# Substitutions in a nanobody designed against CutA

The target is the divalent-cation tolerance protein CutA from an unclassified Thermococcus.

Target sequence: MEAVLVYTTFPDWESAKKIAREILERKLAVCANMREHEALYWWEDEIKEEKEVGVFFKTEVSKWKDLRNALLELHPYETPMISRIDLDKLNREYSEWMARVLFG

Starting nanobody: QVQLQESGGGLVQPGGSLRLSCAASGSIFNRVAVGWYRQPPGKQREWVATIKVSGFTLYADSVKGRFAISRDNAKNTVYLQMNDLKPEDTAVYYCNAAITRFGSWGQGTQVTVSS

Co-folded model of the target and the binder:
């Protein structure tokens, strides 16, 4: 059991919640932690500022490829950033719960 | 660089229909997702629908089954067909080229649903 976080960002709460729910329903993650943030970013020689919703999905490394592919299909951005963050240690009882949700 | 122009807004009765247009200039129109967003009075801008380069379409739950997004690459235009309009659909509607994040915003087109 190798736990990972998968991070991506959405344009608003409704898209974030809708897609996060779909990901959980497909058993590609056990949890989605969502938070609104302000983003500063370069766009055509300007720094723009927008609000976005960042989502951390809690899952297992074997789900990474399918989760990434589902997010690429469902995401409202054409080329969203989707990153995997490996977790070094996770407490045993939580890890066992994750395994029961993901693998049954 | 993609420049987008919204049109087709207006005053409509509840239950009515409108078709919004998002006309694009620039050579990359058929290489980007286009999204419709709306800003209701006194609220933050919210996502409505997206059409991806693949043709895959996504809708907010509040409009699913009532709105349809489509793309005409020959005309460099994305449409939002809005049916069964409700007072809560009243907003300024914007289209945006959503590549990695938001692109530039235009002036939008006003939709008012009122009896």
């Amino acid at each position: 059991m190798e736990a990972v976080l998968v991070y991506t960002t959405f344009p608003d709460w409704e898209s974030a919640k809708k897609i996060a729910r779909e990901i959980l329903e497909r058993k590609l993650a056990v949890c989605a932690n969502m938070r609104e943030h302000e983003a500063l970013y370069w766009w055509e020689d300007e720094i723009k500022e927008e609000k976005e919703v960042g989502v951390f999905f809690k899952t297992e490394v074997s789900k990474w490829k399918d989760l990434r592919n589902a997010l690429l299909e469902l995401h409202p951005y054409e080329t969203p950033m989707i990153s995997r963050i490996d977790l070094d240690k996770l407490n045993r009882e939580y890890s066992e719960w994750m395994a029961r949700v993901l693998f049954g | 660089q993609v420049q987008l122009q919204e049109s087709g807004g207006g005053l409509v009765q509840p239950g009515g229909s409108l078709r919004l247009s998002c006309a694009a200039s620039g050579s990359i129109f058929n290489r980007v997702a286009v999204g419709w967003y709306r800003q209701p009075p006194g609220k933050q801008r919210e996502w409505v629908a997206t059409i991806k380069v693949s043709g895959f379409t996504l809708y907010a739950d509040s409009v699913k089954g009532r709105f349809a997004i489509s793309r005409d690459n020959a005309k460099n235009t994305v449409y939002l067909q809005m049916n069964d309009l409700k007072p809560e659909d009243t907003a300024v509607y914007y289209c945006n080229a959503a590549i990695t994040r938001f692109g530039s915003w235009g002036q939008g087109t006003q939709v008012t649903v009122s009896s």

The site spans strands bearing Tyr41, Trp43, Glu50 and Glu52, a loop from His75 to Pro80, and neighboring helices. Both chains are numbered sequentially, without an antibody numbering scheme. All structures and outcomes here come from computation, not measurement.

Every substitution is in the binder. Each trial is compared with the running best, initially the starting nanobody, and is carried forward only where stated.

## Trial 1: Ala98 to Asn

Problem: Ala98 in CDR3 packs against target Tyr77 and shares a backbone hydrogen bond with target Glu78. What does Asn do here?

Solution: Predicted affinity increases, and Asn98 joins the running best. It keeps both contacts, while binder Arg101 gains packing on Tyr77. Other contacts are lost, so the cause is unclear.

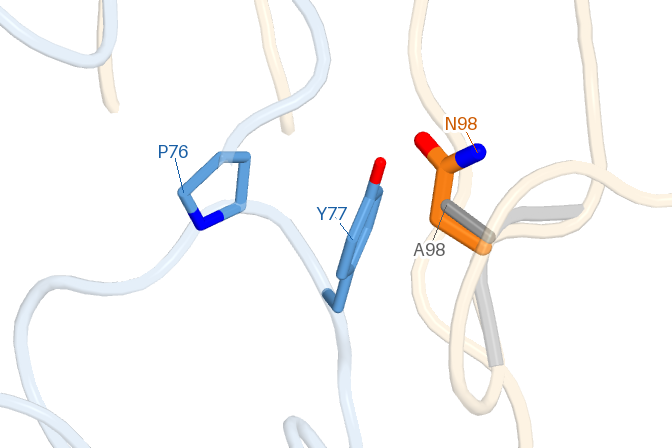
Ala98 to Asn beside target Pro76 and Tyr77, with the old side chain gray, the new one orange and target residues blue. Throughout, dashed lines are the polar contacts of just the one model drawn; the text follows the consensus of the predictions, so the two can differ.

## Trial 2: Ala97 to Val

Problem: Ala97 in CDR3 grazes target Trp43. How does the larger Val fare?

Solution: It is predicted to weaken binding greatly. Val97 packs on Trp43, but binder Arg101 loses target Tyr77. The branched side chain may push the loop out of position.

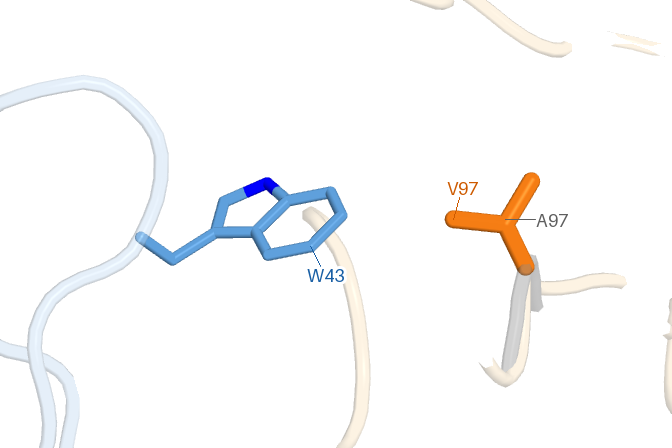
Ala97 to Val beside target Trp43.

## Trial 3: Ile99 to Thr, Ser104 to Gly

Problem: In CDR3, Ile99 packs on target Trp43 and makes backbone hydrogen bonds with target Glu78 and Thr79. Ser104 brushes target Trp43, Glu44 and Lys48. What happens when both shrink?

Solution: The pair is computed to be unfavorable. Thr99 keeps the backbone bonds but loses Trp43. Lost hydrophobic packing or added flexibility from Gly104 could be responsible.

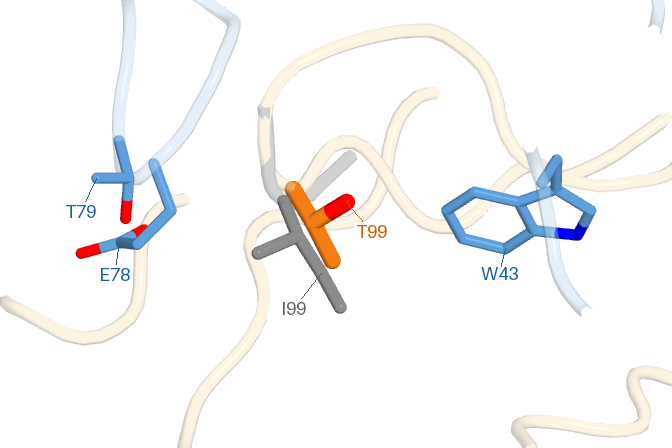
Ile99 to Thr with target Trp43, Glu78 and Thr79.

## Trial 4: Ser104 to Arg

Problem: Ser104 lies near target Trp43, Glu44 and Lys48. How does a long, positive side chain fare?

Solution: Predicted affinity decreases sharply. Arg104 only skims target Trp43, Glu46 and Lys48, while binder Tyr37 and Trp47 lose contacts with target Pro11 and Asp12. Its bulk may fit poorly here.

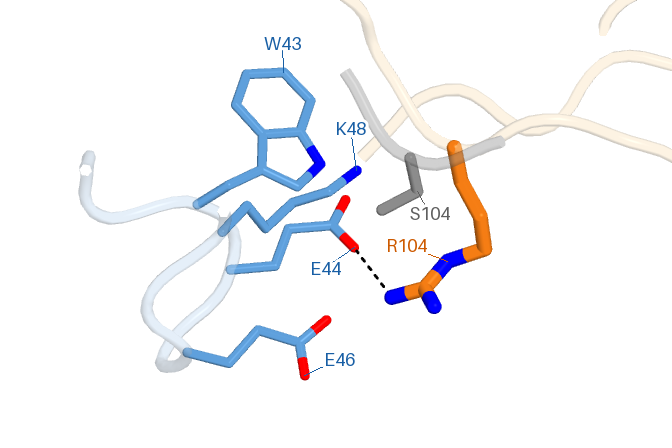
Ser104 to Arg near target Trp43, Glu44, Glu46 and Lys48.

## Trial 5: Phe102 to Leu

Problem: Phe102 in CDR3 packs on target Pro11 and Glu50, and its backbone hydrogen-bonds to target Tyr41. What follows from replacing the ring with Leu?

Solution: The substitution is predicted to strengthen binding and enters the running best. Leu102 keeps these contacts, and binder Leu58 now packs on target Lys18 and Ile19. An aliphatic side chain may fit more comfortably than the rigid ring.

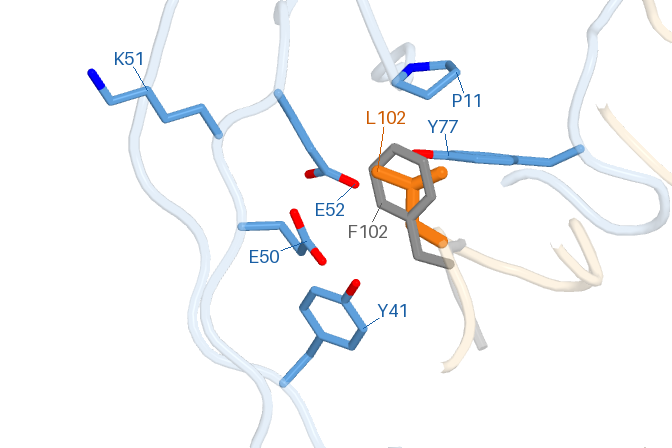
Phe102 to Leu among target Pro11, Tyr41, Glu50 and Tyr77.

## Trial 6: Leu58 to Tyr, Arg101 to Lys

Problem: Leu58 in CDR2 rests on target Lys18 and Ile19. Arg101 in CDR3 packs on target Tyr41 and forms a salt bridge with target Glu52. What do Tyr and Lys do together?

Solution: They are predicted to be harmful. Tyr58 adds packing on target Leu74, and Lys101 preserves the salt bridge, so the contacts do not explain the decline.

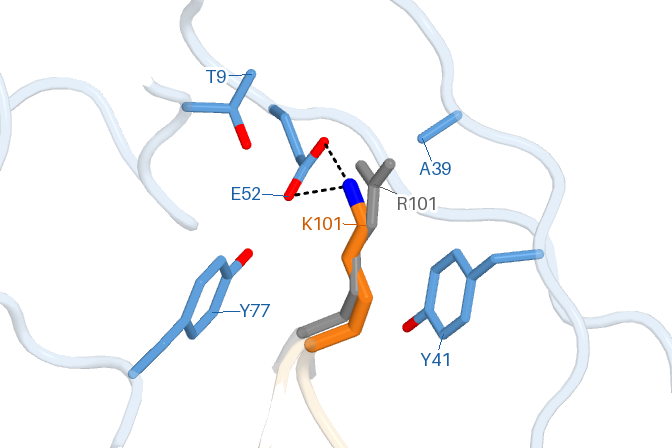
Arg101 to Lys near target Tyr41, Glu52 and Tyr77.

## Trial 7: Gly103 to Trp

Problem: The backbone of Gly103 in CDR3 hydrogen-bonds to target Lys48. What is the effect of a large aromatic side chain?

Solution: Predicted affinity decreases. Trp103 packs on target Trp43, but the Lys48 bond disappears, as does the salt bridge from binder Arg45 to target Glu50. Gly may permit a close approach that Trp blocks.

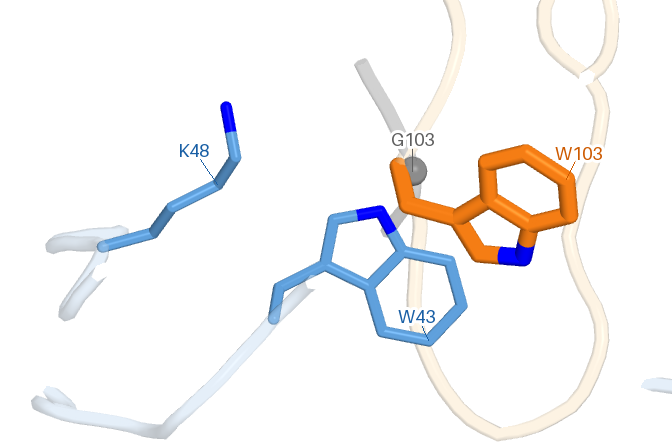
Gly103 to Trp with target Trp43 and Lys48.

## Trial 8: Leu102 to Pro

Problem: Leu102 packs on target Pro11 and Glu50, with a backbone hydrogen bond to target Tyr41. How does Pro compare?

Solution: It is computed to be strongly unfavorable. Pro102 keeps the Tyr41 bond and meets target Tyr77, but loses Pro11 and Glu50. Its ring probably lacks the reach and may constrain the loop.

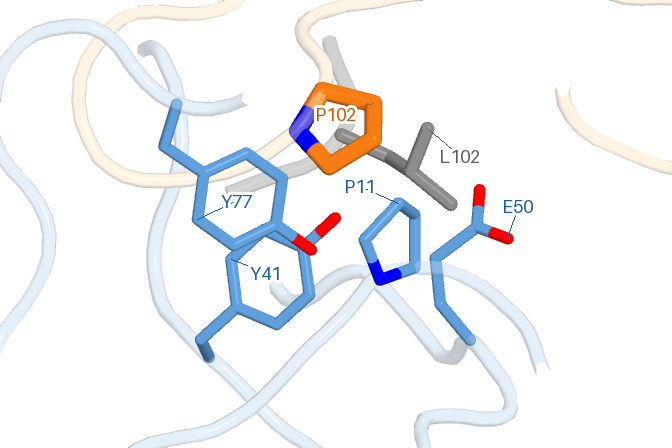
Leu102 to Pro among target Pro11, Tyr41, Glu50 and Tyr77.

## Trial 9: Ile99 to Leu, Arg101 to Thr

Problem: Ile99 packs on target Trp43, while Arg101 contacts target Tyr41 and Glu52. What do Leu and Thr change?

Solution: Predicted affinity stays about the same. Leu99 retains Trp43 and the backbone bonds. Thr101 gives up the salt bridge but packs on target Tyr41 and Tyr77, suggesting that packing can suffice here.

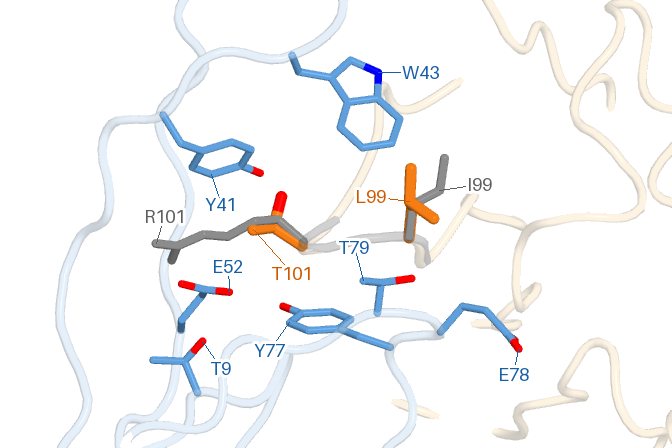
Ile99 to Leu and Arg101 to Thr with target Tyr41, Trp43, Glu52 and Tyr77.

## Trial 10: Phe56 to Val, Leu102 to Met

Problem: Phe56 in CDR2 packs on target Leu74, and Leu102 on target Pro11 and Glu50. How do Val and Met fare together?

Solution: The pair is predicted to be helpful, and both pass into the running best. Val56 has no stable target contact, while Met102 keeps the contacts of Leu and adds target Tyr77. Flexible Met may fill this space better, but neither substitution can be credited alone.

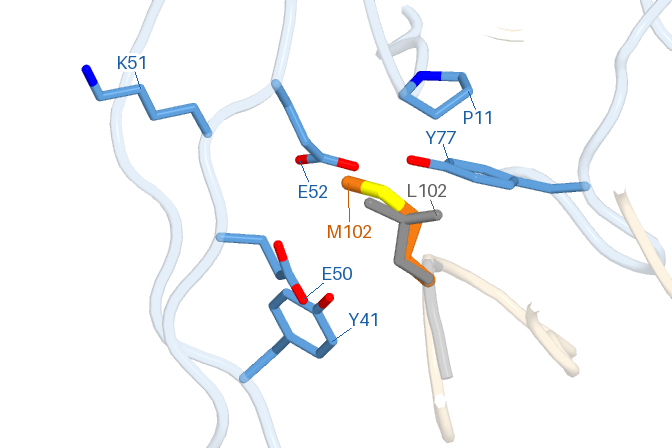
Leu102 to Met among target Pro11, Tyr41, Glu50 and Tyr77.

## Trial 11: Ser104 to Arg

Problem: Ser104 now hydrogen-bonds to target Trp43 and packs against it. What does Arg do in this setting?

Solution: It is predicted to weaken binding. Arg104 forms a salt bridge with target Glu46, but both it and binder Ile99 lose Trp43. The charge pair apparently cannot repay the disturbed packing.

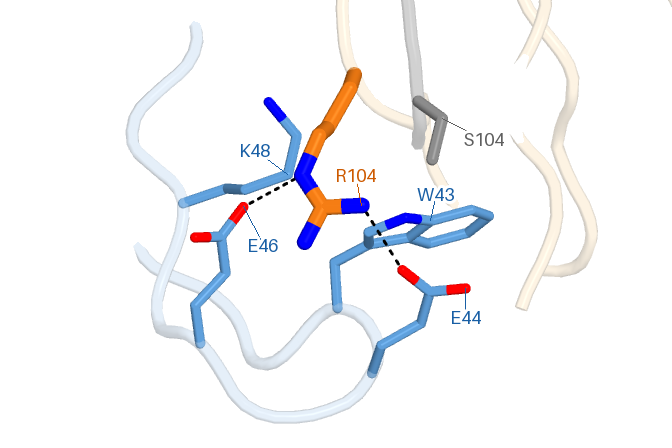
Ser104 to Arg near target Trp43, Glu44, Glu46 and Lys48.

## Trial 12: Tyr59 to His

Problem: Tyr59 in CDR2 has only glancing contact with target Lys18. Does a smaller ring matter?

Solution: His is computed to be unfavorable. It also just brushes Lys18, but binder Trp47 loses target Pro76. Tyr59 may help support the binding face indirectly.

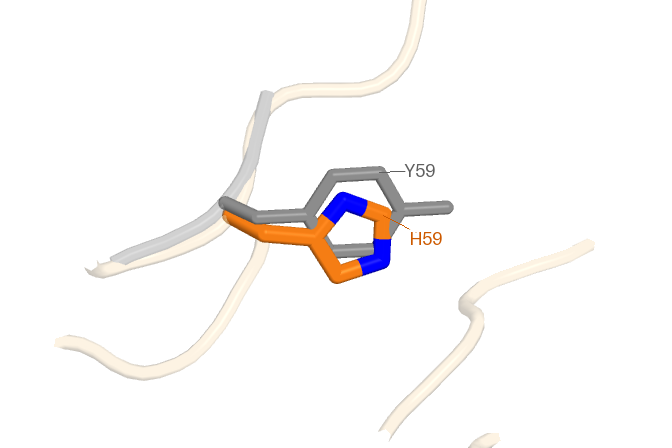
Tyr59 to His, with no target residue close enough to be drawn.

## Trial 13: Arg101 to Thr

Problem: Arg101 packs on target Tyr41, Glu52 and Tyr77, forming a salt bridge with Glu52. What does Thr do alone?

Solution: It is predicted to be harmless, with no clear gain. Thr101 loses Glu52 but keeps both tyrosines, suggesting that the salt bridge contributes little.

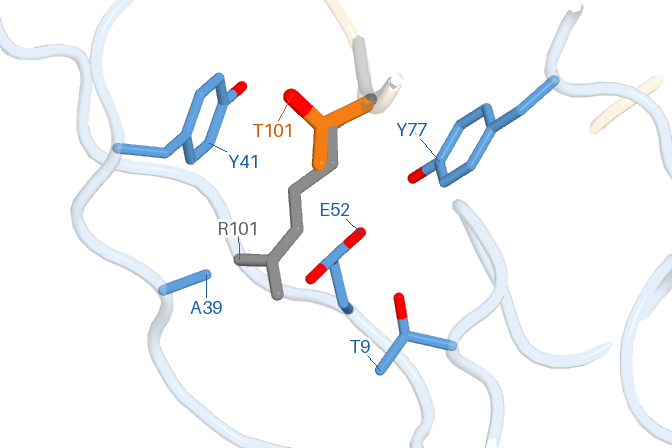
Arg101 to Thr near target Tyr41, Glu52 and Tyr77.

## Trial 14: Leu58 to Tyr

Problem: Leu58 now packs on target Leu74. How does Tyr fare by itself?

Solution: Predicted affinity decreases markedly. Tyr58 keeps Leu74 and hydrogen-bonds to the backbone of target Glu73, but binder Trp47 loses target Pro76. The ring may crowd this edge, which could also account for trial 6.

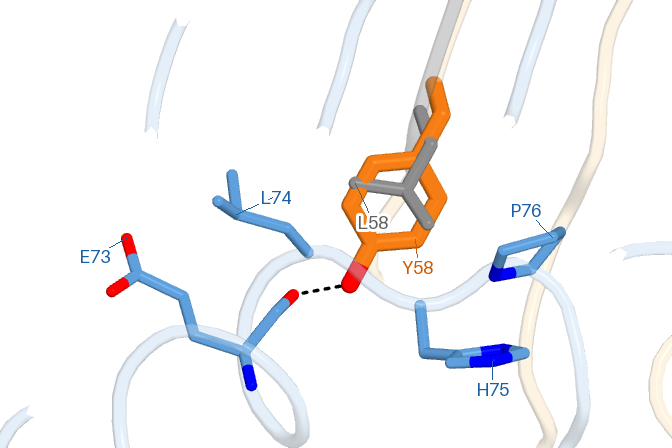
Leu58 to Tyr beside target Glu73, Leu74, His75 and Pro76.

## Trial 15: Thr100 to Gly, Arg101 to Val

Problem: Thr100 in CDR3 lightly touches target Tyr77, Thr79 and Pro80, while Arg101 packs on target Tyr41, Glu52 and Tyr77. What happens when both are shortened?

Solution: Together they are predicted to be harmful. Val101 packs on target Tyr41 and Trp43, leaving Glu52 and Tyr77. Losing Tyr77 may matter, or Gly100 may loosen the loop.

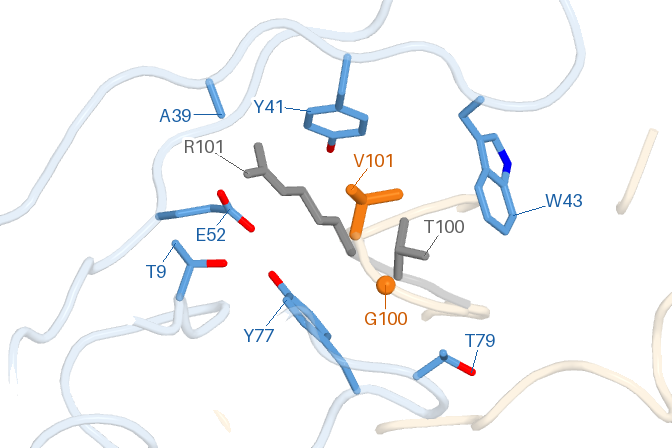
Thr100 to Gly and Arg101 to Val with target Tyr41, Trp43, Tyr77 and Thr79.

## Trial 16: Arg101 to Met

Problem: Arg101 offers both packing and a positive charge to target Glu52. How does long, neutral Met compare?

Solution: The substitution is computed to be about neutral. Met101 packs on target Tyr41, Glu52 and Tyr77 without a salt bridge, again suggesting that the charge is dispensable.

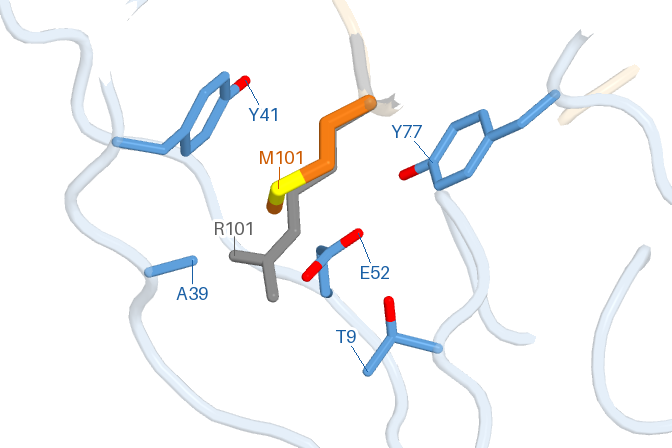
Arg101 to Met near target Tyr41, Glu52 and Tyr77.

## Trial 17: Arg31 to Lys

Problem: Arg31 in CDR1 scarcely reaches target Glu78. What does Lys change?

Solution: Predicted affinity is essentially unchanged. Lys31 keeps the charge and the marginal contact, so the interface probably sees little difference.

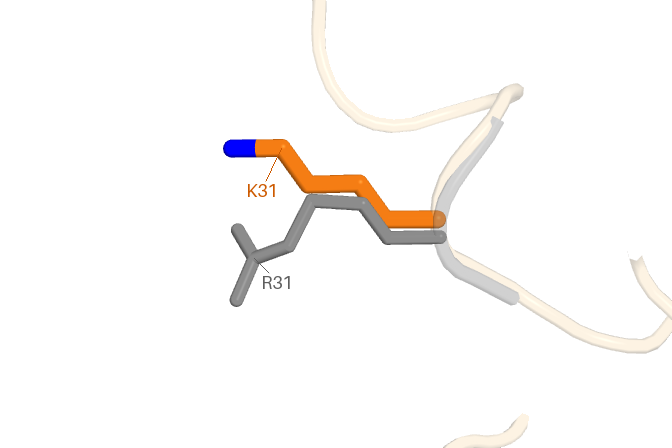
Arg31 to Lys, with no target residue close enough to be drawn.

## Trial 18: Val53 to Ser, Arg101 to Pro

Problem: Val53 in CDR2 packs on target Glu78 and hydrogen-bonds to it through the backbone. Arg101 lies against target Tyr41, Glu52 and Tyr77. What do Ser and Pro do?

Solution: They are predicted to weaken binding severely. Ser53 trades packing for another hydrogen bond to Glu78, and Pro101 loses Tyr77. Binder Lys52 and Asn98 also lose bonds to the backbones of Tyr77 and Glu78, respectively. Either substitution could be unsettling the hold on this target loop.

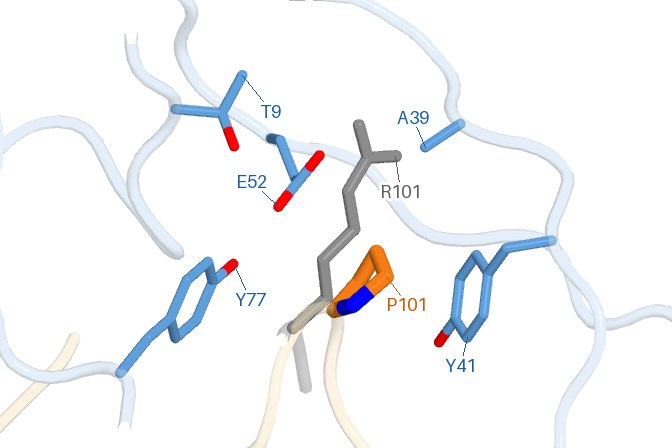
Arg101 to Pro near target Tyr41, Glu52 and Tyr77.

## Trial 19: Tyr59 to Glu

Problem: Tyr59 sits just within reach of target Lys18. How does a negative charge fare?

Solution: Glu is computed to be unfavorable. It forms no salt bridge, and binder Trp47 loses target Pro76, as with His. This again suggests a supporting role for Tyr59.

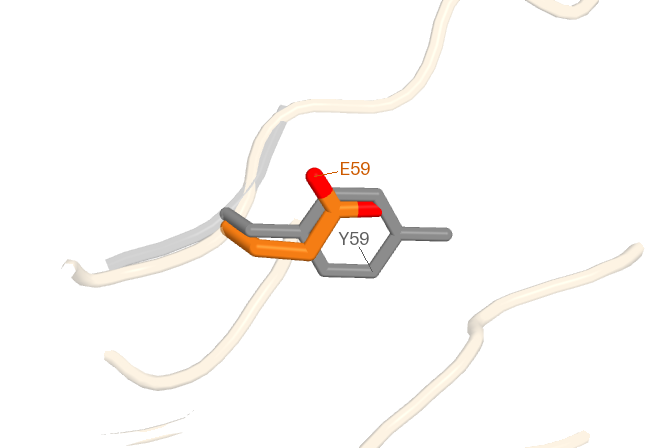
Tyr59 to Glu, with no target residue close enough to be drawn.

## The final design

The overall best comes from trial 10 and carries Phe56 to Val, Ala98 to Asn and Phe102 to Met. It is predicted to bind much more strongly than the starting nanobody, and its interface is modelled with confidence.

Final sequence: QVQLQESGGGLVQPGGSLRLSCAASGSIFNRVAVGWYRQPPGKQREWVATIKVSGVTLYADSVKGRFAISRDNAKNTVYLQMNDLKPEDTAVYYCNANITRMGSWGQGTQVTVSS

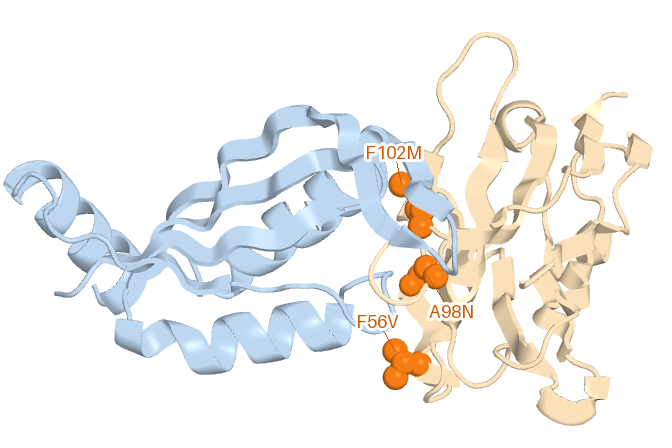
The final complex, with the target pale blue, the binder pale orange and side chains that differ from the start as orange spheres.

## What this target wants from a binder

The predictions favor hydrogen bonds to the backbone of the target's Leu72 to Thr79 stretch. Polar side chains at binder Lys52 and Asn98 supply these, as does the backbone of binder Ile99. Binder Trp47 packs on target Pro76, and binder Arg45 and Asp61 form salt bridges with target Glu50 and Lys18, though none of those three binder residues was varied.

In CDR3, the predictions favor hydrophobic Ile or Leu at 99 against target Trp43, and aliphatic Leu or Met at 102 against target Pro11 and Glu50. Position 101 appears to need packing on target Tyr41 and Tyr77 more than charge, with Arg, Thr and Met all serving.

The predictions also favor keeping the small Ala97, Gly103 and Ser104, along with Leu58 and Tyr59. They argue against Pro at 102 and against added bulk at 58, 97, 103 or 104, even when it brings a new contact.